# Mutating a minibinder against a DUF2218 protein

The target was a DUF2218 domain-containing protein from Alphaproteobacteria.

Target sequence: MTLFANAIRKSADDALALLPNQTASGVAQTGSASKYLQQLCKHWSHKAEASFDAHQGSVSFADGYRVSMTADDIHLNIQAETGHRGDITKWKDVIESHLIRFAFREDFKIKWAD

Starting binder sequence: MDAKEVFYDVLDLYFDLYDNYSPEKGERFLKFLRKKFPNKEVLSVIEIYLTDDSSREEKALINDFMSKISKEDAEKLKEIVEDFKEIIEEEQ

Predicted starting complex, target first:
Amino acid sequence: MTLFANAIRKSADDALALLPNQTASGVAQTGSASKYLQQLCKHWSHKAEASFDAHQGSVSFADGYRVSMTADDIHLNIQAETGHRGDITKWKDVIESHLIRFAFREDFKIKWAD
Amino acid sequence: MDAKEVFYDVLDLYFDLYDNYSPEKGERFLKFLRKKFPNKEVLSVIEIYLTDDSSREEKALINDFMSKISKEDAEKLKEIVEDFKEIIEEEQ
């Protein structure tokens, strides 16, 4: 690959980074929001950047997939994000399926905002 | 003895080992469970939950199945959970 061809591909990558990220916002009603938040962050800390405490947490993967959460006594609030060419629908499904599996004592469901 | 609560004890231990310690410790518990638990049908249902992505509908079916296992099987699962906890505690 020539220097000219490399510059063109780098310029295209820079242009794609200007496009907006895909996001989704959801909430689950649960008395165990802090537990699930911390469990998800710990689960992914082996393969992603994770930062969390009892009330908030985030996980960021190198390919641009990201989740942020807050927890109070009755709600788990979830913000899912991916880059413009990511698959936000699949990312929502991945997040939800993990939380459903962790929440084995209850009927856990995320209500996603469109 | 509540069979569903014993199932939850199995899940609690697996997820604690896998997520809070290491995937290898979670797999050790699975190997121990396979070795000690004789009812292959019940074991297969437990392993589906532990190793597959479950839908809400599949989760409900598994919970119903596990709530109806025999008292003998529930007692054996509880014994296995307690035995493995003791093994892990002695390794500290």
């Amino acid at each position: 690959m020539t220097l000219f061809a490399n510059a063109i591909r780098k310029s295209a990558d820079d242009a794609l980074a200007l496009l907006p990220n895909q996001t989704a916002s959801g909430v689950a009603q649960t008395g165990s929001a802090s537990k699930y938040l911390q469990q998800l962050c710990k689960h992914w800390s082996h393969k992603a950047e994770a930062s969390f405490d009892a009330h908030q947490g985030s996980v960021s993967f190198a390919d641009g997939y990201r989740v942020s959460m807050t927890a109070d006594d009755i709600h788990l609030n979830i913000q899912a994000e991916t880059g413009h060419r990511g698959d936000i629908t699949k990312w929502k499904d991945v997040i939800e399926s993990h939380l459903i599996r962790f929440a084995f004592r209850e009927d856990f469901k995320i209500k996603w905002a469109d | 003895m509540d069979a569903k609560e014993v199932f939850y004890d199995v899940l609690d231990l697996y997820f604690d080992l896998y997520d809070n310690y290491s995937p290898e410790k979670g797999e050790r518990f699975l190997k121990f469970l396979r070795k000690k638990f004789p009812n292959k049908e019940v074991l297969s249902v437990i392993e589906i939950y532990l190793t597959d992505d479950s839908s809400r509908e599949e989760k409900a079916l598994i919970n119903d199945f596990m709530s109806k296992i025999s008292k003998e099987d529930a007692e054996k699962l509880k014994e296995i959970v307690e035995d493995f906890k003791e093994i892990i505690e002695e390794e500290q």

Every structure and binding outcome described here came from computational prediction, and none was measured.

## The binder's helices 1 and 4 and the loop before helix 4

Trial 1 made the binder mutations Leu11Ala, Arg56Glu and Glu57Ser. Leu11 had rested against target Phe104, Arg56 had touched target Ile100 and formed a salt bridge with target Asp107, and Glu57 had no stable partner. The variant underperformed the starting design in silico. It could not be placed reliably on the target; lost hydrophobic surface and the charge reversal were both plausible causes.

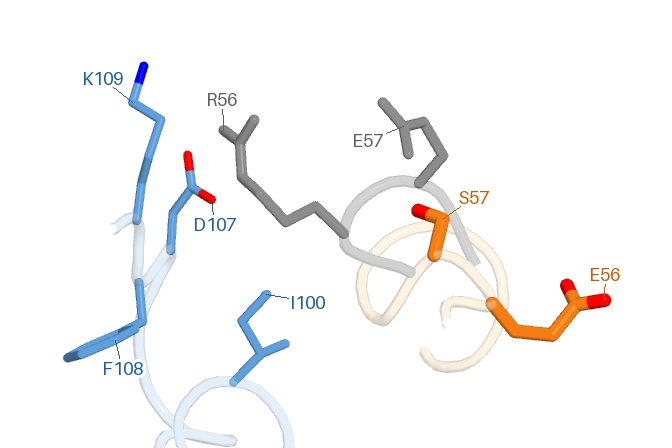
Arg56Glu and Glu57Ser overlaid on the earlier pose, with old side chains gray, new ones orange, and target Ile100, Asp107, Phe108 and Lys109 blue. These views use one predicted model apiece and draw its polar contacts as dashes; the text counts only contacts that most of the models share.

Trial 2 combined Tyr8Ser with Asp53Asn. The binder's Tyr8 had lain against target Phe104 and Arg105, while its loop residue Asp53 had touched target Ser97 and paired with target Arg101. Predicted binding was reduced. No dependable pose emerged, so removing the ring, neutralizing the charge or both could have been responsible.

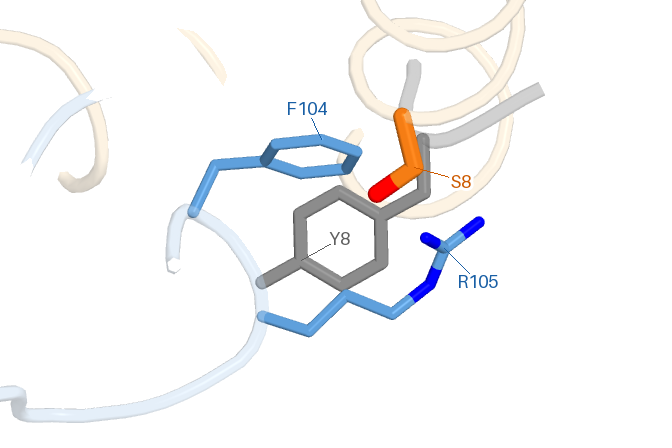
Tyr8Ser beside target Phe104 and Arg105.

Trial 3 introduced Phe15Trp, Asp19Ile and Arg56Glu. Binder Phe15 had leaned on target Arg101 and Phe104, Asp19 had hydrogen-bonded to target Gln39 and His43, and Arg56 had paired with target Asp107. The predicted effect was negative. With the pose uncertain, the effects of added bulk, lost polarity and reversed charge could not be separated.

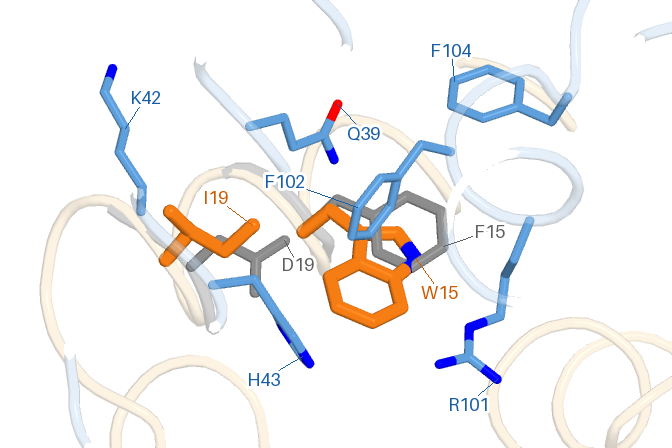
Asp19Ile and Phe15Trp overlaid on the earlier pose, near target Gln39, His43, Arg101 and Phe104.

Trial 4 tested Asp12Pro alone, replacing a helix 1 residue that touched target Phe104 and formed a salt bridge with target Arg105. The mutation was predicted to be harmful, and it gave no trustworthy pose. Proline lacks both the charge and the backbone amide hydrogen, so it probably sacrificed the salt bridge and disturbed the helix.

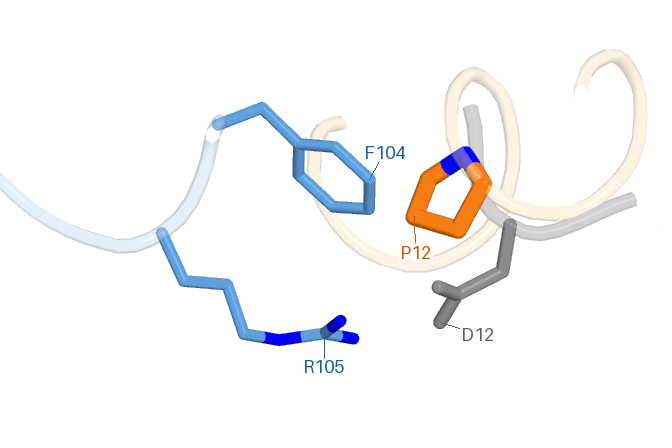
Asp12Pro overlaid on the earlier pose, beside target Phe104 and Arg105.

Trial 5 paired Phe15Ser with Lys59Tyr. Binder Phe15 had contacted target Arg101 and Phe104; Lys59, on helix 4, had touched that same Phe104 and hydrogen-bonded to the target backbone at Ile100, Ala103 and Glu106. Predicted binding was essentially unchanged, and neither mutation was kept. Ser15 only grazed target Gln39, while Tyr59 lay against target Ser97 and Arg101. New bonds from binder Tyr18 to target His46 and binder Arg56 to target Glu96 may have offset the losses, which included hydrogen bonds to Arg101.

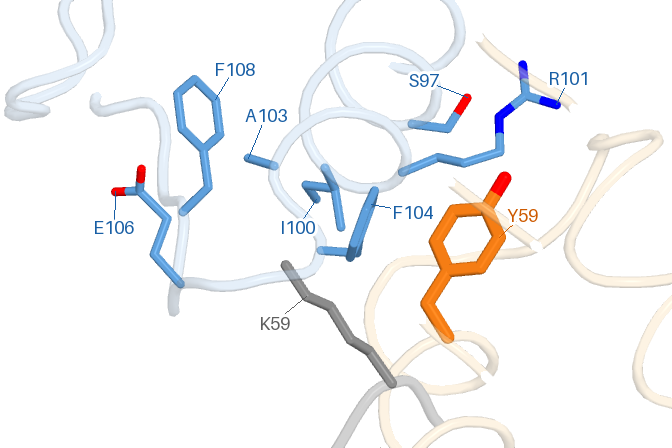
Lys59Tyr among target Ser97, Ile100, Arg101 and Phe104.

Trial 6 made Asp19Tyr and Arg56Ser, replacing the binder's partners for target Gln39 and His43 and for target Ile100 and Asp107, respectively. The pair was predicted to be harmless, but it was not adopted. Because the pose was unreliable, this was only weak evidence that either original side chain was dispensable.

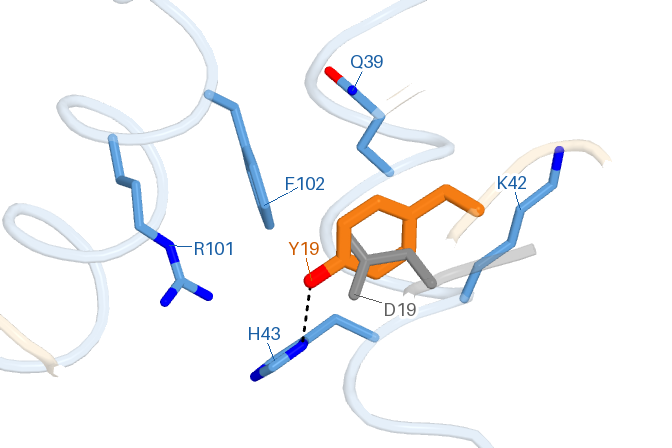
Asp19Tyr near target Gln39, Lys42, His43 and Phe102.

Trial 7 brought Asp12Leu and Asp19Glu to helix 1, where Asp12 had paired with target Arg105 and Asp19 had bonded to target Gln39 and His43. The variant underperformed in silico and had no well-defined placement. Leucine cannot form a salt bridge, and glutamate holds its charge farther out than aspartate, so either change might have spoiled a polar contact.

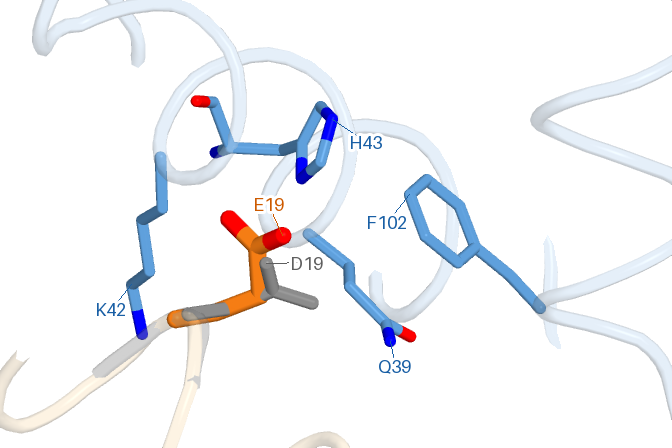
Asp19Glu overlaid on the earlier pose, near target Gln39, Lys42, His43 and Phe102.

Trial 8 made only Leu11Lys, at a binder position that had packed against target Phe104. The predicted effect was negative. Although no reliable pose was available to inspect, the likely difficulty was putting a charged, well-hydrated group where nonpolar surface had covered the ring. The starting sequence remained the working design.

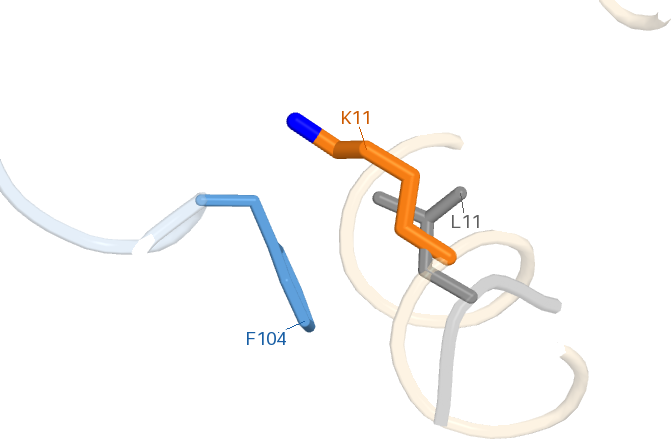
Leu11Lys beside target Phe104.

Trial 9 changed helix 4 with Lys59Val and Asn63Gln. Lys59 had bonded to the target backbone and touched target Phe104, which Asn63 only brushed. Predicted binding was improved, and both mutations entered the working design. Val59 settled against target Ile100 and Arg101, while Gln63 stayed peripheral. Binder Phe15 gained target Phe102 and binder Tyr18 gained target His46, although some Phe104 packing and the salt bridge to target Asp107 disappeared. A compact nonpolar side chain may have let the binder seat better, but valine was not tested alone.

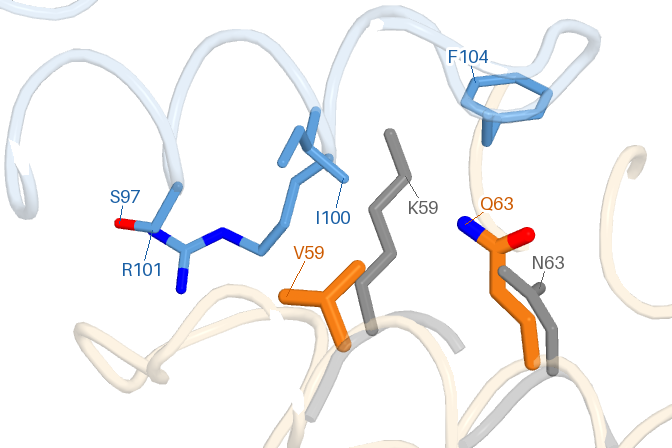
Lys59Val and Asn63Gln near target Ile100, Arg101 and Phe104, with the old binder overlaid on the new pose.

Trial 10 combined Asp19Tyr with Asn20Asp. In the working design, Asp19 had hydrogen-bonded to target His43, and Asn20 to target Lys42. The predicted effect was neutral, and the pair was set aside. Tyr19 kept a bond to His43 and reached target Lys42 and Phe102, whereas Asp20 had no lasting contact. Binder Tyr18 lost its hold on target His43 and His46, so gains and losses may have cancelled.

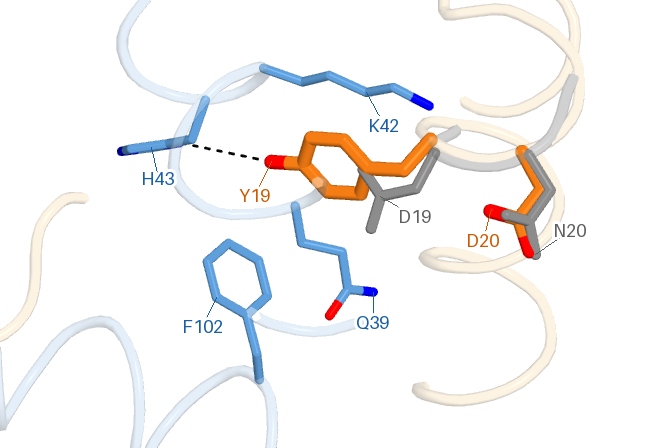
Asp19Tyr and Asn20Asp near target Lys42, His43 and Phe102, with the old binder overlaid on the new pose.

## Helices 3 to 5, outside the contact surface

Trial 11 introduced Ala60Leu on helix 4 and Lys71Gln and Ile88Val on helix 5. None of these binder positions had consistently touched the target. The variant outperformed the working design in silico and replaced it. The new residues made no stable target contacts either, so the interface did not explain the gain; a change in the binder's own packing was one possibility.

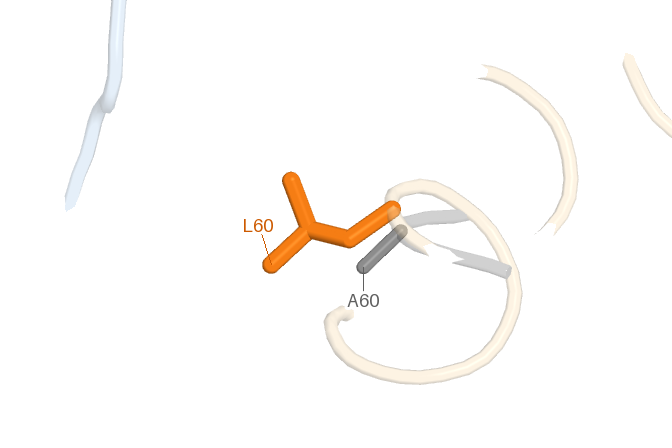
Ala60Leu, with no target residue close enough to draw.

Trial 12 made Val45Lys and Ile48Leu, at helix 3 positions that also lacked regular target partners. Together they were predicted to be helpful, and both were carried forward. Neither new residue engaged the target, but the backbones of nearby binder Leu50 and Thr51 gained hydrogen bonds to target Arg101. The mutations may have acted indirectly by adjusting that stretch of the binder.

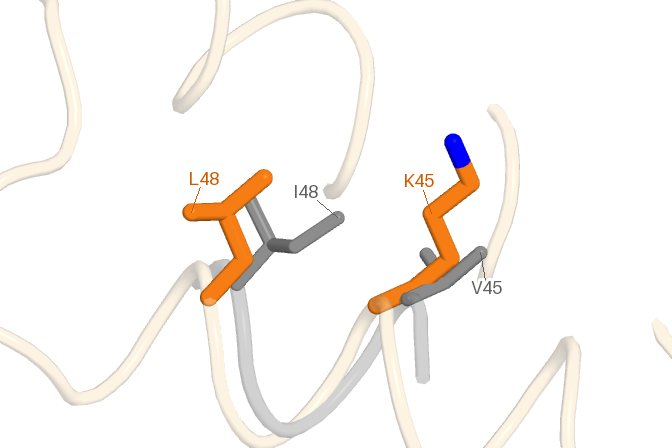
Val45Lys and Ile48Leu, with no target residue within drawing range.

## Helices 1 and 4 and their adjoining loops

Trial 13 paired Leu11Phe with the reversion Gln63Asn. Binder Leu11 had rested on target Phe104, and Gln63 had skimmed target Ile100 and Phe104. Predicted binding was sharply reduced. Phe11 still met Phe104, but Asn63 lost contact, and binder Tyr49 and Leu50 lost their hydrogen bonds to target Arg101. The larger ring may have shifted the binder, although the reversion could also have contributed.

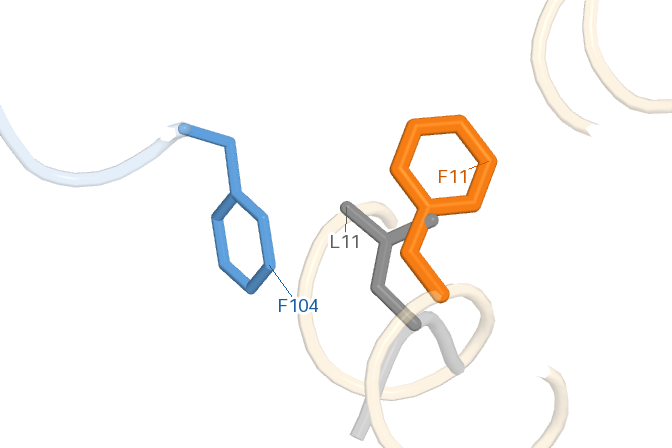
Leu11Phe beside target Phe104.

Trial 14 made Phe15Gln and Ser22Asn. Binder Phe15 had nestled among target Arg101, Phe102 and Phe104, while Ser22 had just reached target His46. The predicted effect was strongly negative. Gln15 hydrogen-bonded to target Gln39 and the Arg101 backbone, Asn22 had no steady partner, and binder Tyr18, Tyr49 and Leu50 lost hydrogen bonds. Polar contacts seemed a poor substitute for aromatic packing here. Serine had been tolerated at position 15, but alongside Lys59Tyr and before Phe15 had gained its Phe102 contact.

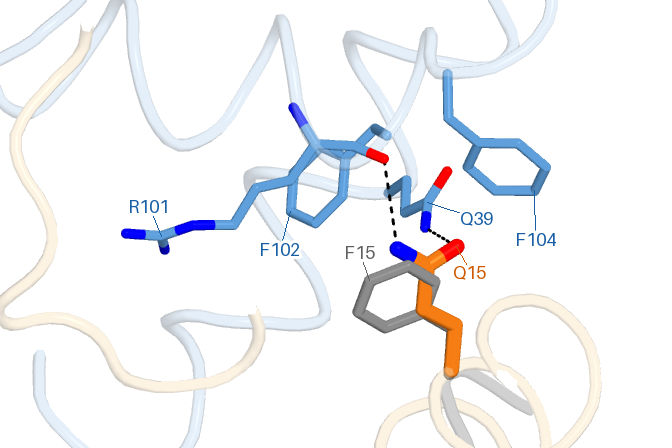
Phe15Gln among target Gln39, Arg101, Phe102 and Phe104.

Trial 15 tested Asp12Glu and Val59Ile. Binder Asp12 had paired with target Arg105, and Val59 had touched target Ile100 and Arg101. Predicted binding was about unchanged, so the working design stood. Glu12 preserved the salt bridge and added contact with target Phe104, while Ile59 met target Ser97 and Arg101. Both sites apparently had room for a slightly larger residue of the same chemistry.

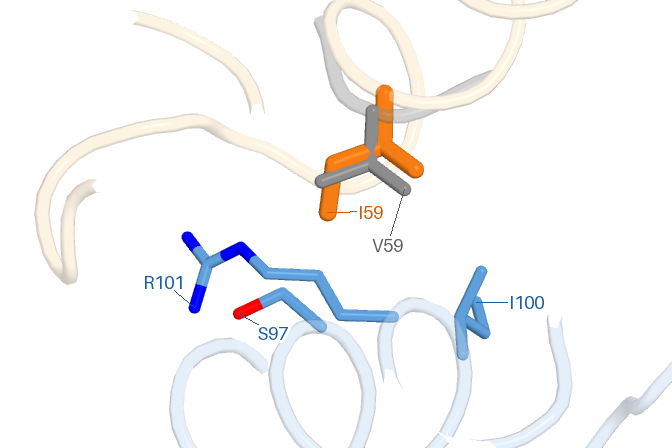
Val59Ile near target Ser97, Ile100 and Arg101.

Trial 16 combined Asp19Thr with Ser55Glu. Binder Asp19 had hydrogen-bonded to target His43 and, through its backbone, to target His46; Ser55 had lightly touched target Ser97. The combination was predicted to be harmful. Thr19 still touched His43 but made neither bond, Glu55 remained marginal, and binder Asp52 lost contact with target His98. The missing hydrogen bonds offered a likely explanation, though neither mutation could be singled out.

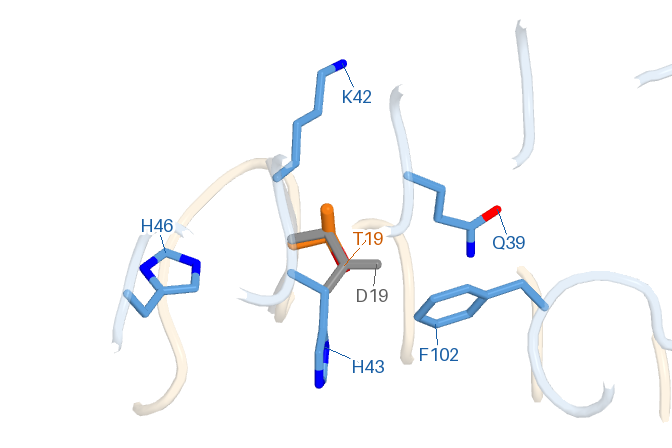
Asp19Thr near target Gln39, Lys42, His43 and His46.

## The loop after helix 3, and the chain ends

Trial 17 made Asp52Tyr alone. This binder loop residue had hydrogen-bonded to target His43 and His98 and formed salt bridges with target Lys47 and Arg101. The predicted effect was positive, and Tyr52 joined the working design. It packed among target His43, His98, Arg101 and Phe102, and its backbone bonded to target Ser97. Backbone bonding to Arg101 passed from binder Leu50 and Thr51 to Ser54. Histidine, phenylalanine and arginine all offer flat surfaces, so this patch probably gained more from a ring than from a charge.

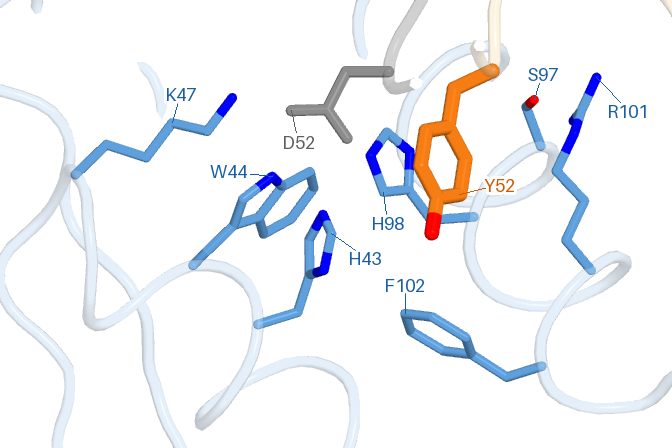
Asp52Tyr among target His43, Lys47, His98, Arg101 and Phe102.

Trial 18 introduced Met1Pro and Glu89Lys near the binder's two ends, where neither residue had a stable target contact. The variant underperformed the working design in silico and was dropped. Neither replacement engaged the target, so the contacts left this result unexplained.

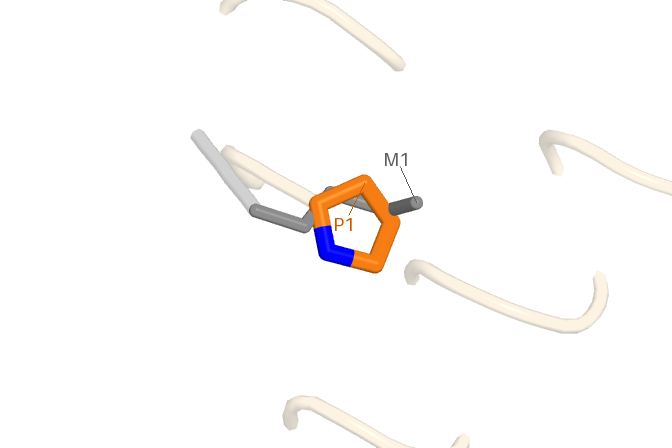
Met1Pro, with no target residue near enough to show.

## The interface as a whole

The best design was the one from trial 17, which far outperformed the start in silico and had a confidently predicted interface. It carried Val45Lys, Ile48Leu, Asp52Tyr, Lys59Val, Ala60Leu, Asn63Gln, Lys71Gln and Ile88Val.

Final binder sequence: MDAKEVFYDVLDLYFDLYDNYSPEKGERFLKFLRKKFPNKEVLSKIELYLTYDSSREEVLLIQDFMSKISQEDAEKLKEIVEDFKEIVEEEQ

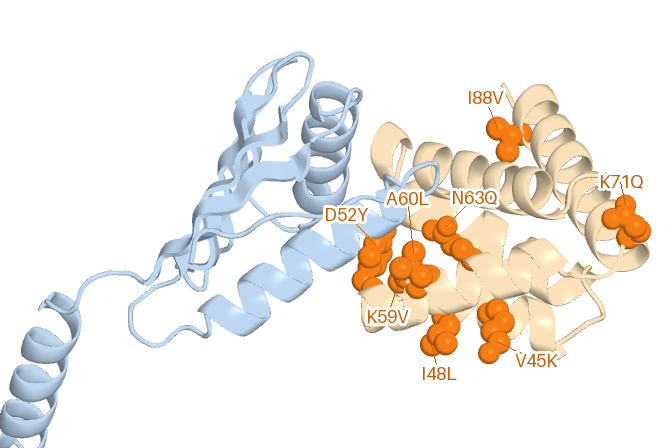
The whole final complex, with the target pale blue, the binder pale orange and side chains that differ from the start as orange spheres.

The predictions favored a binder that covered target Arg101, Phe102 and Phe104 with aromatic and nonpolar side chains. On the binder, that meant tyrosine at 8, leucine at 11, phenylalanine at 15, valine or isoleucine at 59, and tyrosine at 52, the only gain traced to a single mutation. Backbone hydrogen bonds from binder Tyr49 and Ser54 further held target Arg101.

Around that center, the predictions favored polar partners: an acidic residue at binder position 12 for target Arg105, and a side chain at 19 that could hydrogen-bond to target His43, as aspartate and tyrosine did. Binder Tyr18 covered target His43 and His46, and binder Arg56 paired with target Asp107, although that salt bridge did not appear essential.

The clearest things to avoid were proline at binder position 12 and lysine at 11. With less certainty, because other mutations accompanied them, the predictions also disfavored shrinking or enlarging binder Leu11, removing the Tyr8 ring, placing glutamine or tryptophan at 15, and reversing the charge at 56. Positions outside the contact surface moved predicted binding in both directions, so they could not be assumed neutral.